A minibinder for a CREG-like beta-barrel protein

The starting design is an 83-residue helical minibinder, set against a CREG-like beta-barrel domain-containing protein from Mycobacteriales.

Target: MTVNNAAAAARAVVAGTNVATLASLTDSGGPWASFIAYGQVGGAPVLCVSQLAEHGRNLARDPRASLSIVSTESVDDPLARSRVTLAGVVRTPLDVEVARQSYLAAAPSAATFIDFPDFTLWQLEIQRVRWVGGYGRMESVRTDAYLDGWLDA

Starting binder: MTPEEREAETYLANLLRILEAIEGSPIFARLSPGMQAEIRETIALVKAIMRSDEFAEEKKQLQEKFADFIEDLLVAIALADNQ

The predicted pose of the binder on its target:
Amino acid sequence: MTVNNAAAAARAVVAGTNVATLASLTDSGGPWASFIAYGQVGGAPVLCVSQLAEHGRNLARDPRASLSIVSTESVDDPLARSRVTLAGVVRTPLDVEVARQSYLAAAPSAATFIDFPDFTLWQLEIQRVRWVGGYGRMESVRTDAYLDGWLDA
Amino acid sequence: MTPEEREAETYLANLLRILEAIEGSPIFARLSPGMQAEIRETIALVKAIMRSDEFAEEKKQLQEKFADFIEDLLVAIALADNQ
Repeated sequence: MTVNNAAAAARAVVAGTNVATLASLTDSGGPWASFIAYGQVGGAPVLCVSQLAEHGRNLARDPRASLSIVSTESVDDPLARSRVTLAGVVRTPLDVEVARQSYLAAAPSAATFIDFPDFTLWQLEIQRVRWVGGYGRMESVRTDAYLDGWLDA
Repeated sequence: MTPEEREAETYLANLLRILEAIEGSPIFARLSPGMQAEIRETIALVKAIMRSDEFAEEKKQLQEKFADFIEDLLVAIALADNQ
């Protein structure tokens, strides 16, 4: 798989689902893992988190985060399943209304609660992309190659 | 009421608001029967706790359980939207 094909494969994993494992940091600096739904703007995940939840408080305190996203394709061997790690920091969305609409496109029923005061929208500023194609095939993907393909899609 | 007790009361009031909004929305019927039951049971439990005089400490201890539940519920809602 060429460098461009790995970036396209990573984009396909991210576009093919709307759920991931989020890694965030506890108040003592330890790792925390939780499930999360996401939207995306140009491939950058958009999260809607409640401060009632541990990960919501974690991200407010320390913006460092990563998402582990696993393809939804059913395969007999879990090691054959593609996955992507997106690592970086969460920030206030560049355009809050665009981010809000992207999240609602992925999770329409969030309209019930997205505007409650205890919810925060975050956008992941991606610093690293890693794609794994299964059976030990893995590539670090240039972040710009990952992001530029969203403009072409 | 201590600051910690006030924080716990605010947490439970916010949780109740979220759960009642979800229970009254169209997505509720699309959640699994197990999730529907958990929402109803959690609403009833939170209301009972908020009326109780005895337990700032019990309210704090339940916050961790409720935090796990709210994380799972938000994902379940997104997955139900995918159906």

The binder sits mainly on its first and fourth helices. Helix 1 gathers Y11, N14, L15 and I18 around the target's loop residue L52 and lays R17 and A21 against target F116. Helix 4 runs from I70 and E71, near target residues 52 to 55, past L74 on target F113 and F119, to D81 at target S109.

Every structure and every verdict on binding here is computed, not measured. Each variant is built from and compared with the best design so far, called the reference.

1. Q: Binder I18 packs against target L52, F116 and F119, while D68 only grazes target W32. What happens with I to K at position 18 and D to S at position 68?
A: The modelled interaction gets weaker, and no reliable pose emerges. A charged lysine among hydrophobic side chains is the likely problem, though the swaps are not tested apart.

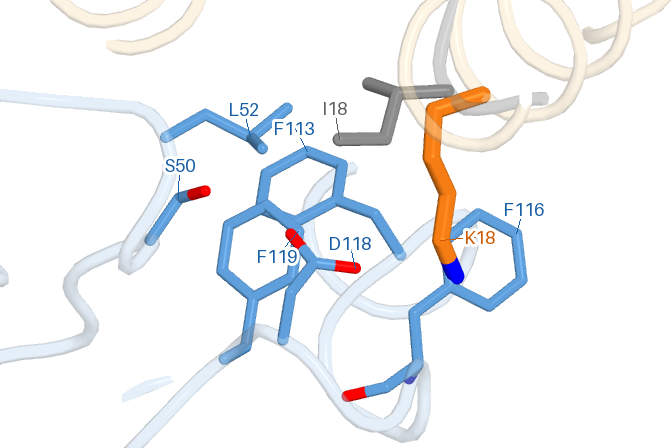
I to K at position 18, laid onto the earlier pose near target L52, F116 and F119, with the old side chain gray, the new one orange and target residues blue. Throughout, dashed lines are the polar contacts of just the one model drawn; the text counts only contacts that most of the models share.

2. Q: Binder R17 rests on target F116 and forms a salt bridge with target D118. How does R to G at position 17 fare?
A: The calculation disfavors it. Glycine hardly reaches F116 and the salt bridge is gone. Although I77 gains target F113, I18 loses target L52 and A21 loses F116. Removing the long side chain probably uncovers the aromatic ring, and glycine may also loosen the helix.

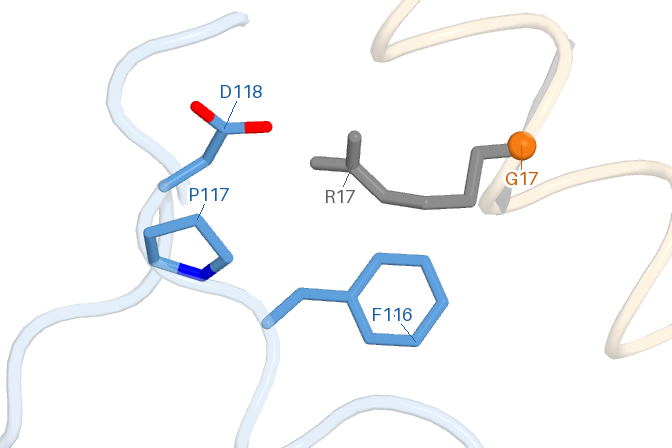
R to G at position 17, with target F116, P117 and D118.

3. Q: Binder I77, on helix 4, packs against target S109. What comes of I to H at position 77?
A: The modelled interaction gets much weaker. The binder cannot be placed with confidence, so there are no contacts to explain why. A flat ring may fit poorly where the branched isoleucine sits.

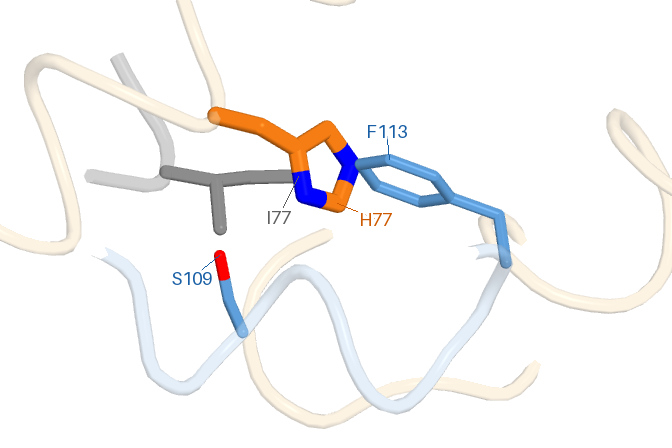
I to H at position 77, with target S109 and F113.

4. Q: Binder L74 lies on target F113 and F119, and I77 on target S109. What about L to A at position 74 with I to Y at position 77?
A: This variant is strongly disfavored by the calculation and has no dependable pose. Alanine would leave the phenylalanines poorly covered, and tyrosine puts another ring at 77. Either could be responsible.

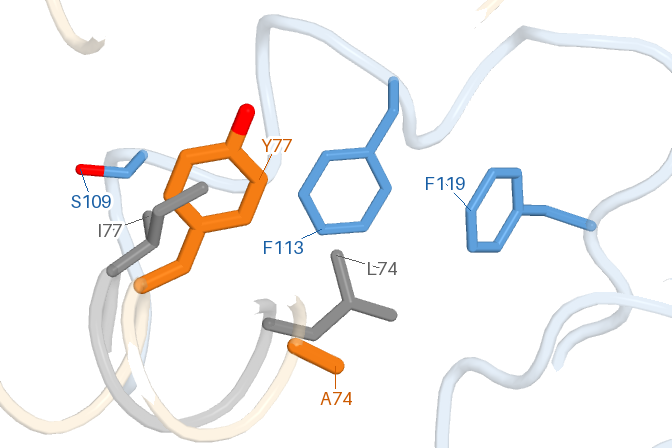
L to A at position 74 and I to Y at position 77, with target S109, F113 and F119.

5. Q: Binder S25, in a loop, brushes target T112, and A67 lightly touches target L52, A53 and E54. What follows from S to A at position 25 and A to S at position 67?
A: The modelled interaction gets stronger, and this variant becomes the reference. A25 packs on T112, while S67 packs on A53 and hydrogen bonds to the E54 backbone. Elsewhere, D81 gains target A107 and I70 loses A53. Both small residues seem to fit more snugly, but this comparison cannot divide the credit.

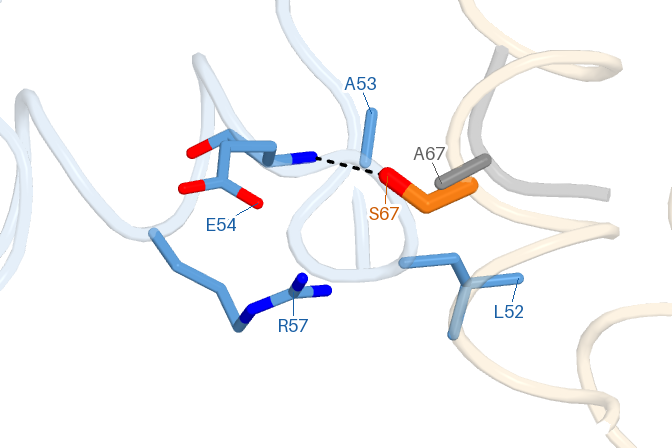
A to S at position 67, with target L52, A53, E54 and R57.

6. Q: Binder R17 contacts target F116 and D118. D81 packs along target A107 to S109 and hydrogen bonds to the S109 side chain and backbone. What is the effect of R to Q at position 17 and D to N at position 81?
A: A large weakening of the modelled interaction follows. Q17 keeps F116 but has no salt bridge, and N81 loses its packing and backbone bond at S109. S67 and E71 gain hydrogen bonds, while I22, V75 and L79 lose hydrophobic contacts. Aspartate probably accepts a backbone hydrogen bond better than asparagine, though neither swap is isolated.

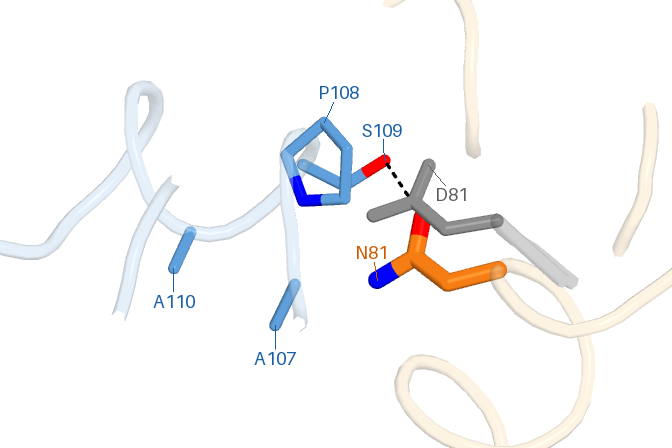
D to N at position 81, with target A107, P108, S109 and A110.

7. Q: Binder S67 touches target A53 and hydrogen bonds to the target E54 backbone. What does S to A at position 67, restoring the original residue, do?
A: The modelled interaction is essentially unchanged, and the reference keeps S67. A67 still packs on A53 without the hydrogen bond, and D81 loses target A107. That bond appears dispensable, which points to A25 as the likelier source of the gain in variant 5.

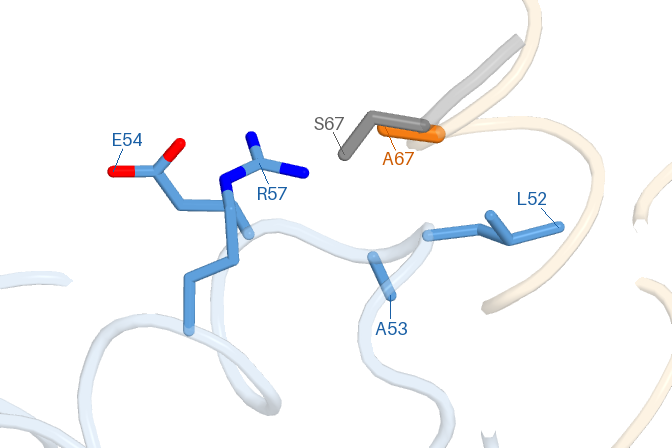
S to A at position 67, with target L52, A53, E54 and R57.

8. Q: Binder A21 sets its methyl group against target F116. How does A to G at position 21 turn out?
A: It is disfavored by the calculation. G21 leaves F116 and only skims target T112, and I22 loses target F113. Even a methyl seems useful against this ring, and alanine also supports a helix better.

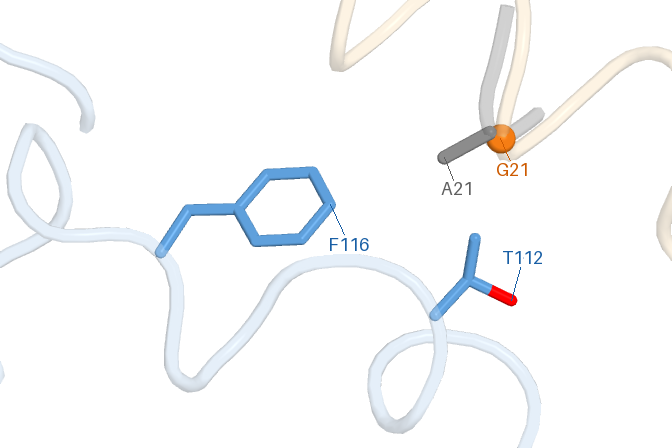
A to G at position 21, with target T112 and F116.

9. Q: Binder N14 and L15 both pack on target L52. What results from N to D at position 14 and L to Y at position 15?
A: The calculation has no clear preference, so the reference stands. Both new residues still pack on L52. I70 regains target A53, and the hydrogen bond to target N18 passes from binder N82 to the A78 backbone. The pair is probably tolerated because L52 stays covered.

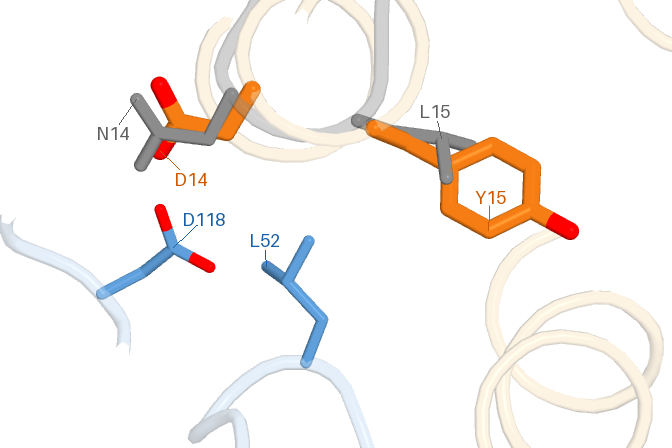
N to D at position 14 and L to Y at position 15, with target L52 and D118.

10. Q: Binder I18 sits among target L52, F116 and F119. What happens with I to L at position 18?
A: The calculation favors this swap, and it is carried forward. L18 keeps those partners and adds target F113, although N14 loses L52, I22 loses F113 and E71 loses its bond to the target H55 backbone. Leucine branches farther from the backbone, which may let it fill this hydrophobic patch better.

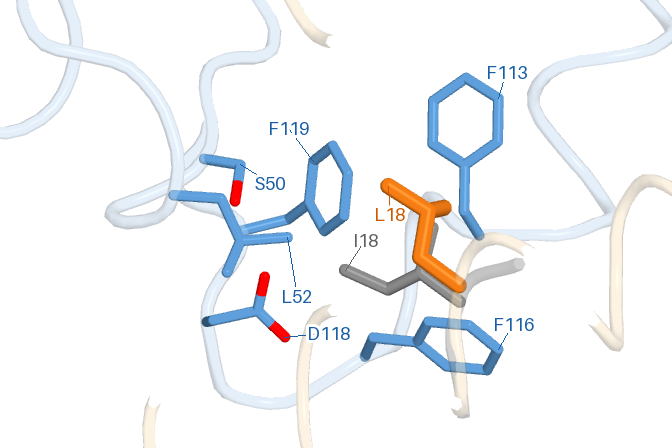
I to L at position 18, with target L52, F113, F116 and F119.

11. Q: Binder L15 packs against target L52. What comes of L to R at position 15?
A: The modelled interaction weakens. R15 still touches L52 and adds a hydrogen bond to target S50 and a salt bridge with target D118. However, Y11 loses its bond to the L52 backbone, L18 loses L52 and A21 loses target F116. The new polar contacts apparently fail to repay the disturbance along helix 1.

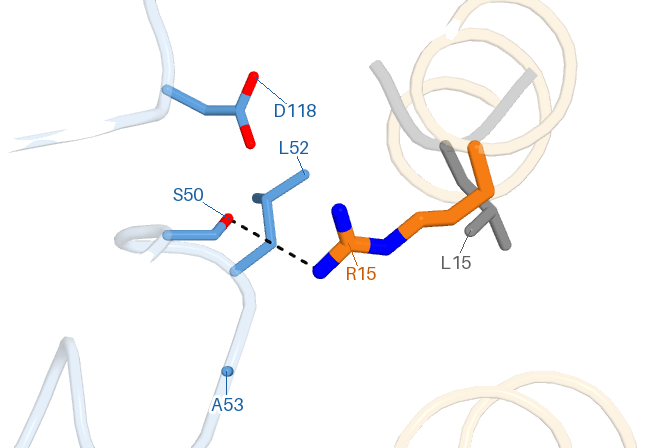
L to R at position 15, with target S50, L52, A53 and D118.

12. Q: Binder I22 just reaches target T112, and V46, on helix 3, has no consistent target contact. How do I to V at position 22 and V to G at position 46 fare?
A: Together they strengthen the modelled interaction and give a new reference. V22 still only grazes T112, and G46 makes no lasting contact. N14 regains target L52 while L18 loses target F116. These contacts do not explain the gain, and neither swap can be credited alone.

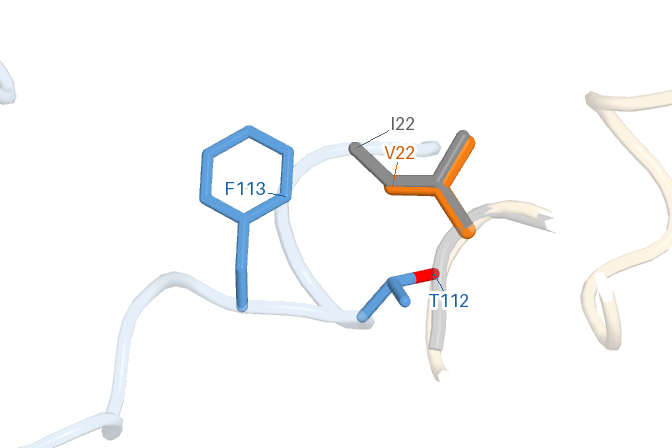
I to V at position 22, with target T112 and F113.

13. Q: Binder D53 lies in a loop and has no regular contact with the target. What about D to P at position 53?
A: The modelled interaction stays about level, and the swap is not kept. P53 is also clear of the interface, and the loop presumably accommodates proline's restricted backbone.

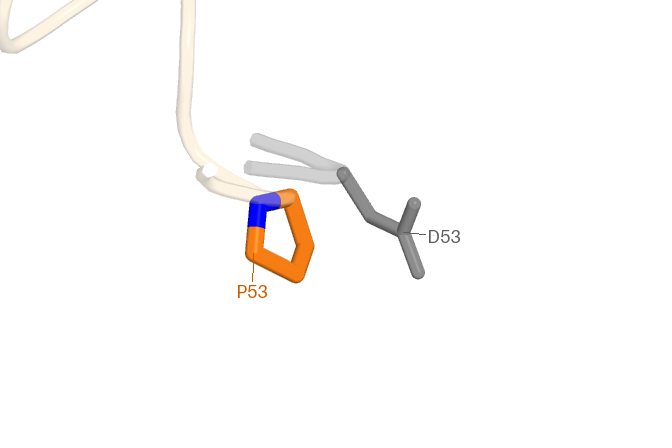
D to P at position 53, with no target residue close enough to draw.

14. Q: Binder I77 rests against target S109. What is the effect of I to F at position 77?
A: The calculation disfavors it by a wide margin. F77 keeps S109 and adds target F113, so the contacts alone do not account for the drop. Every variant with H, Y or F here fares much worse, suggesting that a ring is the wrong shape even when it is hydrophobic.

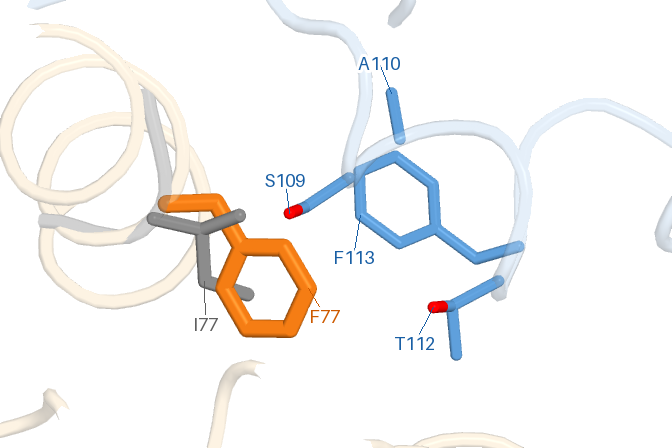
I to F at position 77, with target S109, A110, T112 and F113.

15. Q: Binder K59, on helix 4, makes no sustained target contact. What follows from K to L at position 59?
A: The modelled interaction grows stronger, making this the reference. L59 stays off the target, but I70 regains target A53 and E71 hydrogen bonds to target W32 and the E54 backbone. R17 loses its salt bridge, I77 loses target S109 and D81 loses target A107. The benefit is probably indirect, perhaps through a steadier helix 4.

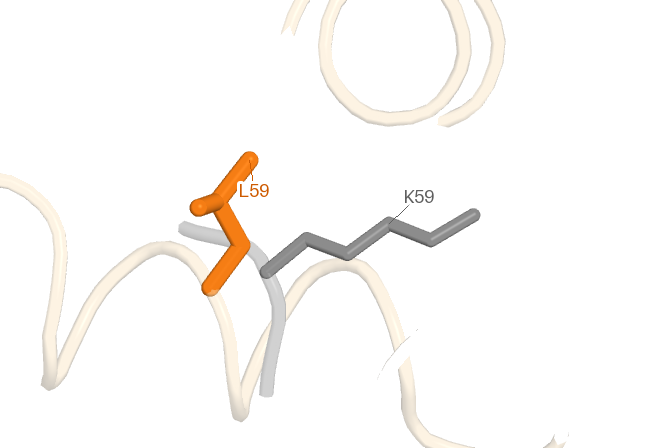
K to L at position 59, with no target residue close enough to draw.

16. Q: Binder Y11 packs on target L52 and hydrogen bonds to its backbone, and L15 also packs on L52. What happens with Y to L at position 11 and L to Y at position 15?
A: The pair is disfavored by the calculation and left behind. L11 scarcely touches L52 and has no hydroxyl for the hydrogen bond, while Y15 keeps its packing. R17's salt bridge and I77's contact return, but N14 loses target D118 and R17 loses target P117. Since Y15 is tolerated in variant 9, losing Y11 is the likelier cause.

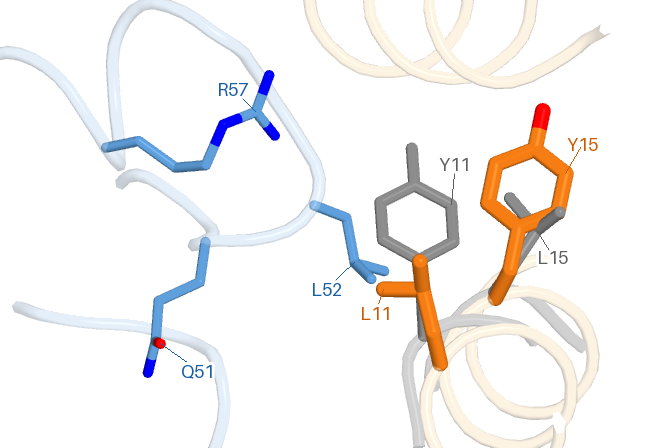
Y to L at position 11 and L to Y at position 15, with target Q51, L52 and R57.

The best design overall is variant 15, which carries L18, V22, A25, G46, L59 and S67. Its modelled interaction is far stronger than that of the start, and its interface is predicted with confidence.

Final binder: MTPEEREAETYLANLLRLLEAVEGAPIFARLSPGMQAEIRETIALGKAIMRSDEFAEELKQLQEKFSDFIEDLLVAIALADNQ

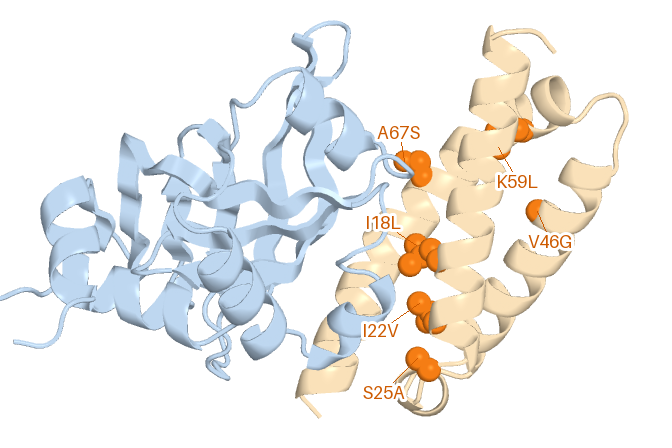
The whole final complex, with the target pale blue, the binder pale orange and side chains that differ from the start as orange spheres.

What does this target want from a binder? The predictions favor hydrophobic cover over target L52, F113, F116 and F119. On the binder, that means leucine at 18, supported by L15, I70 and L74, with alanine at 21 and a long side chain at 17 against F116. The salt bridge from 17 appears optional, since the best design lacks it.

Around that patch, the favored designs keep polar groups that bond to the target backbone: tyrosine at binder position 11 for L52, glutamate at 71 for E54 and H55, and aspartate at 81 for S109. Small residues suit binder positions 25 and 67. The predictions argue against rings at 77, glycine at 17 or 21, arginine at 15 and probably lysine at 18, even when such a swap adds contacts of its own.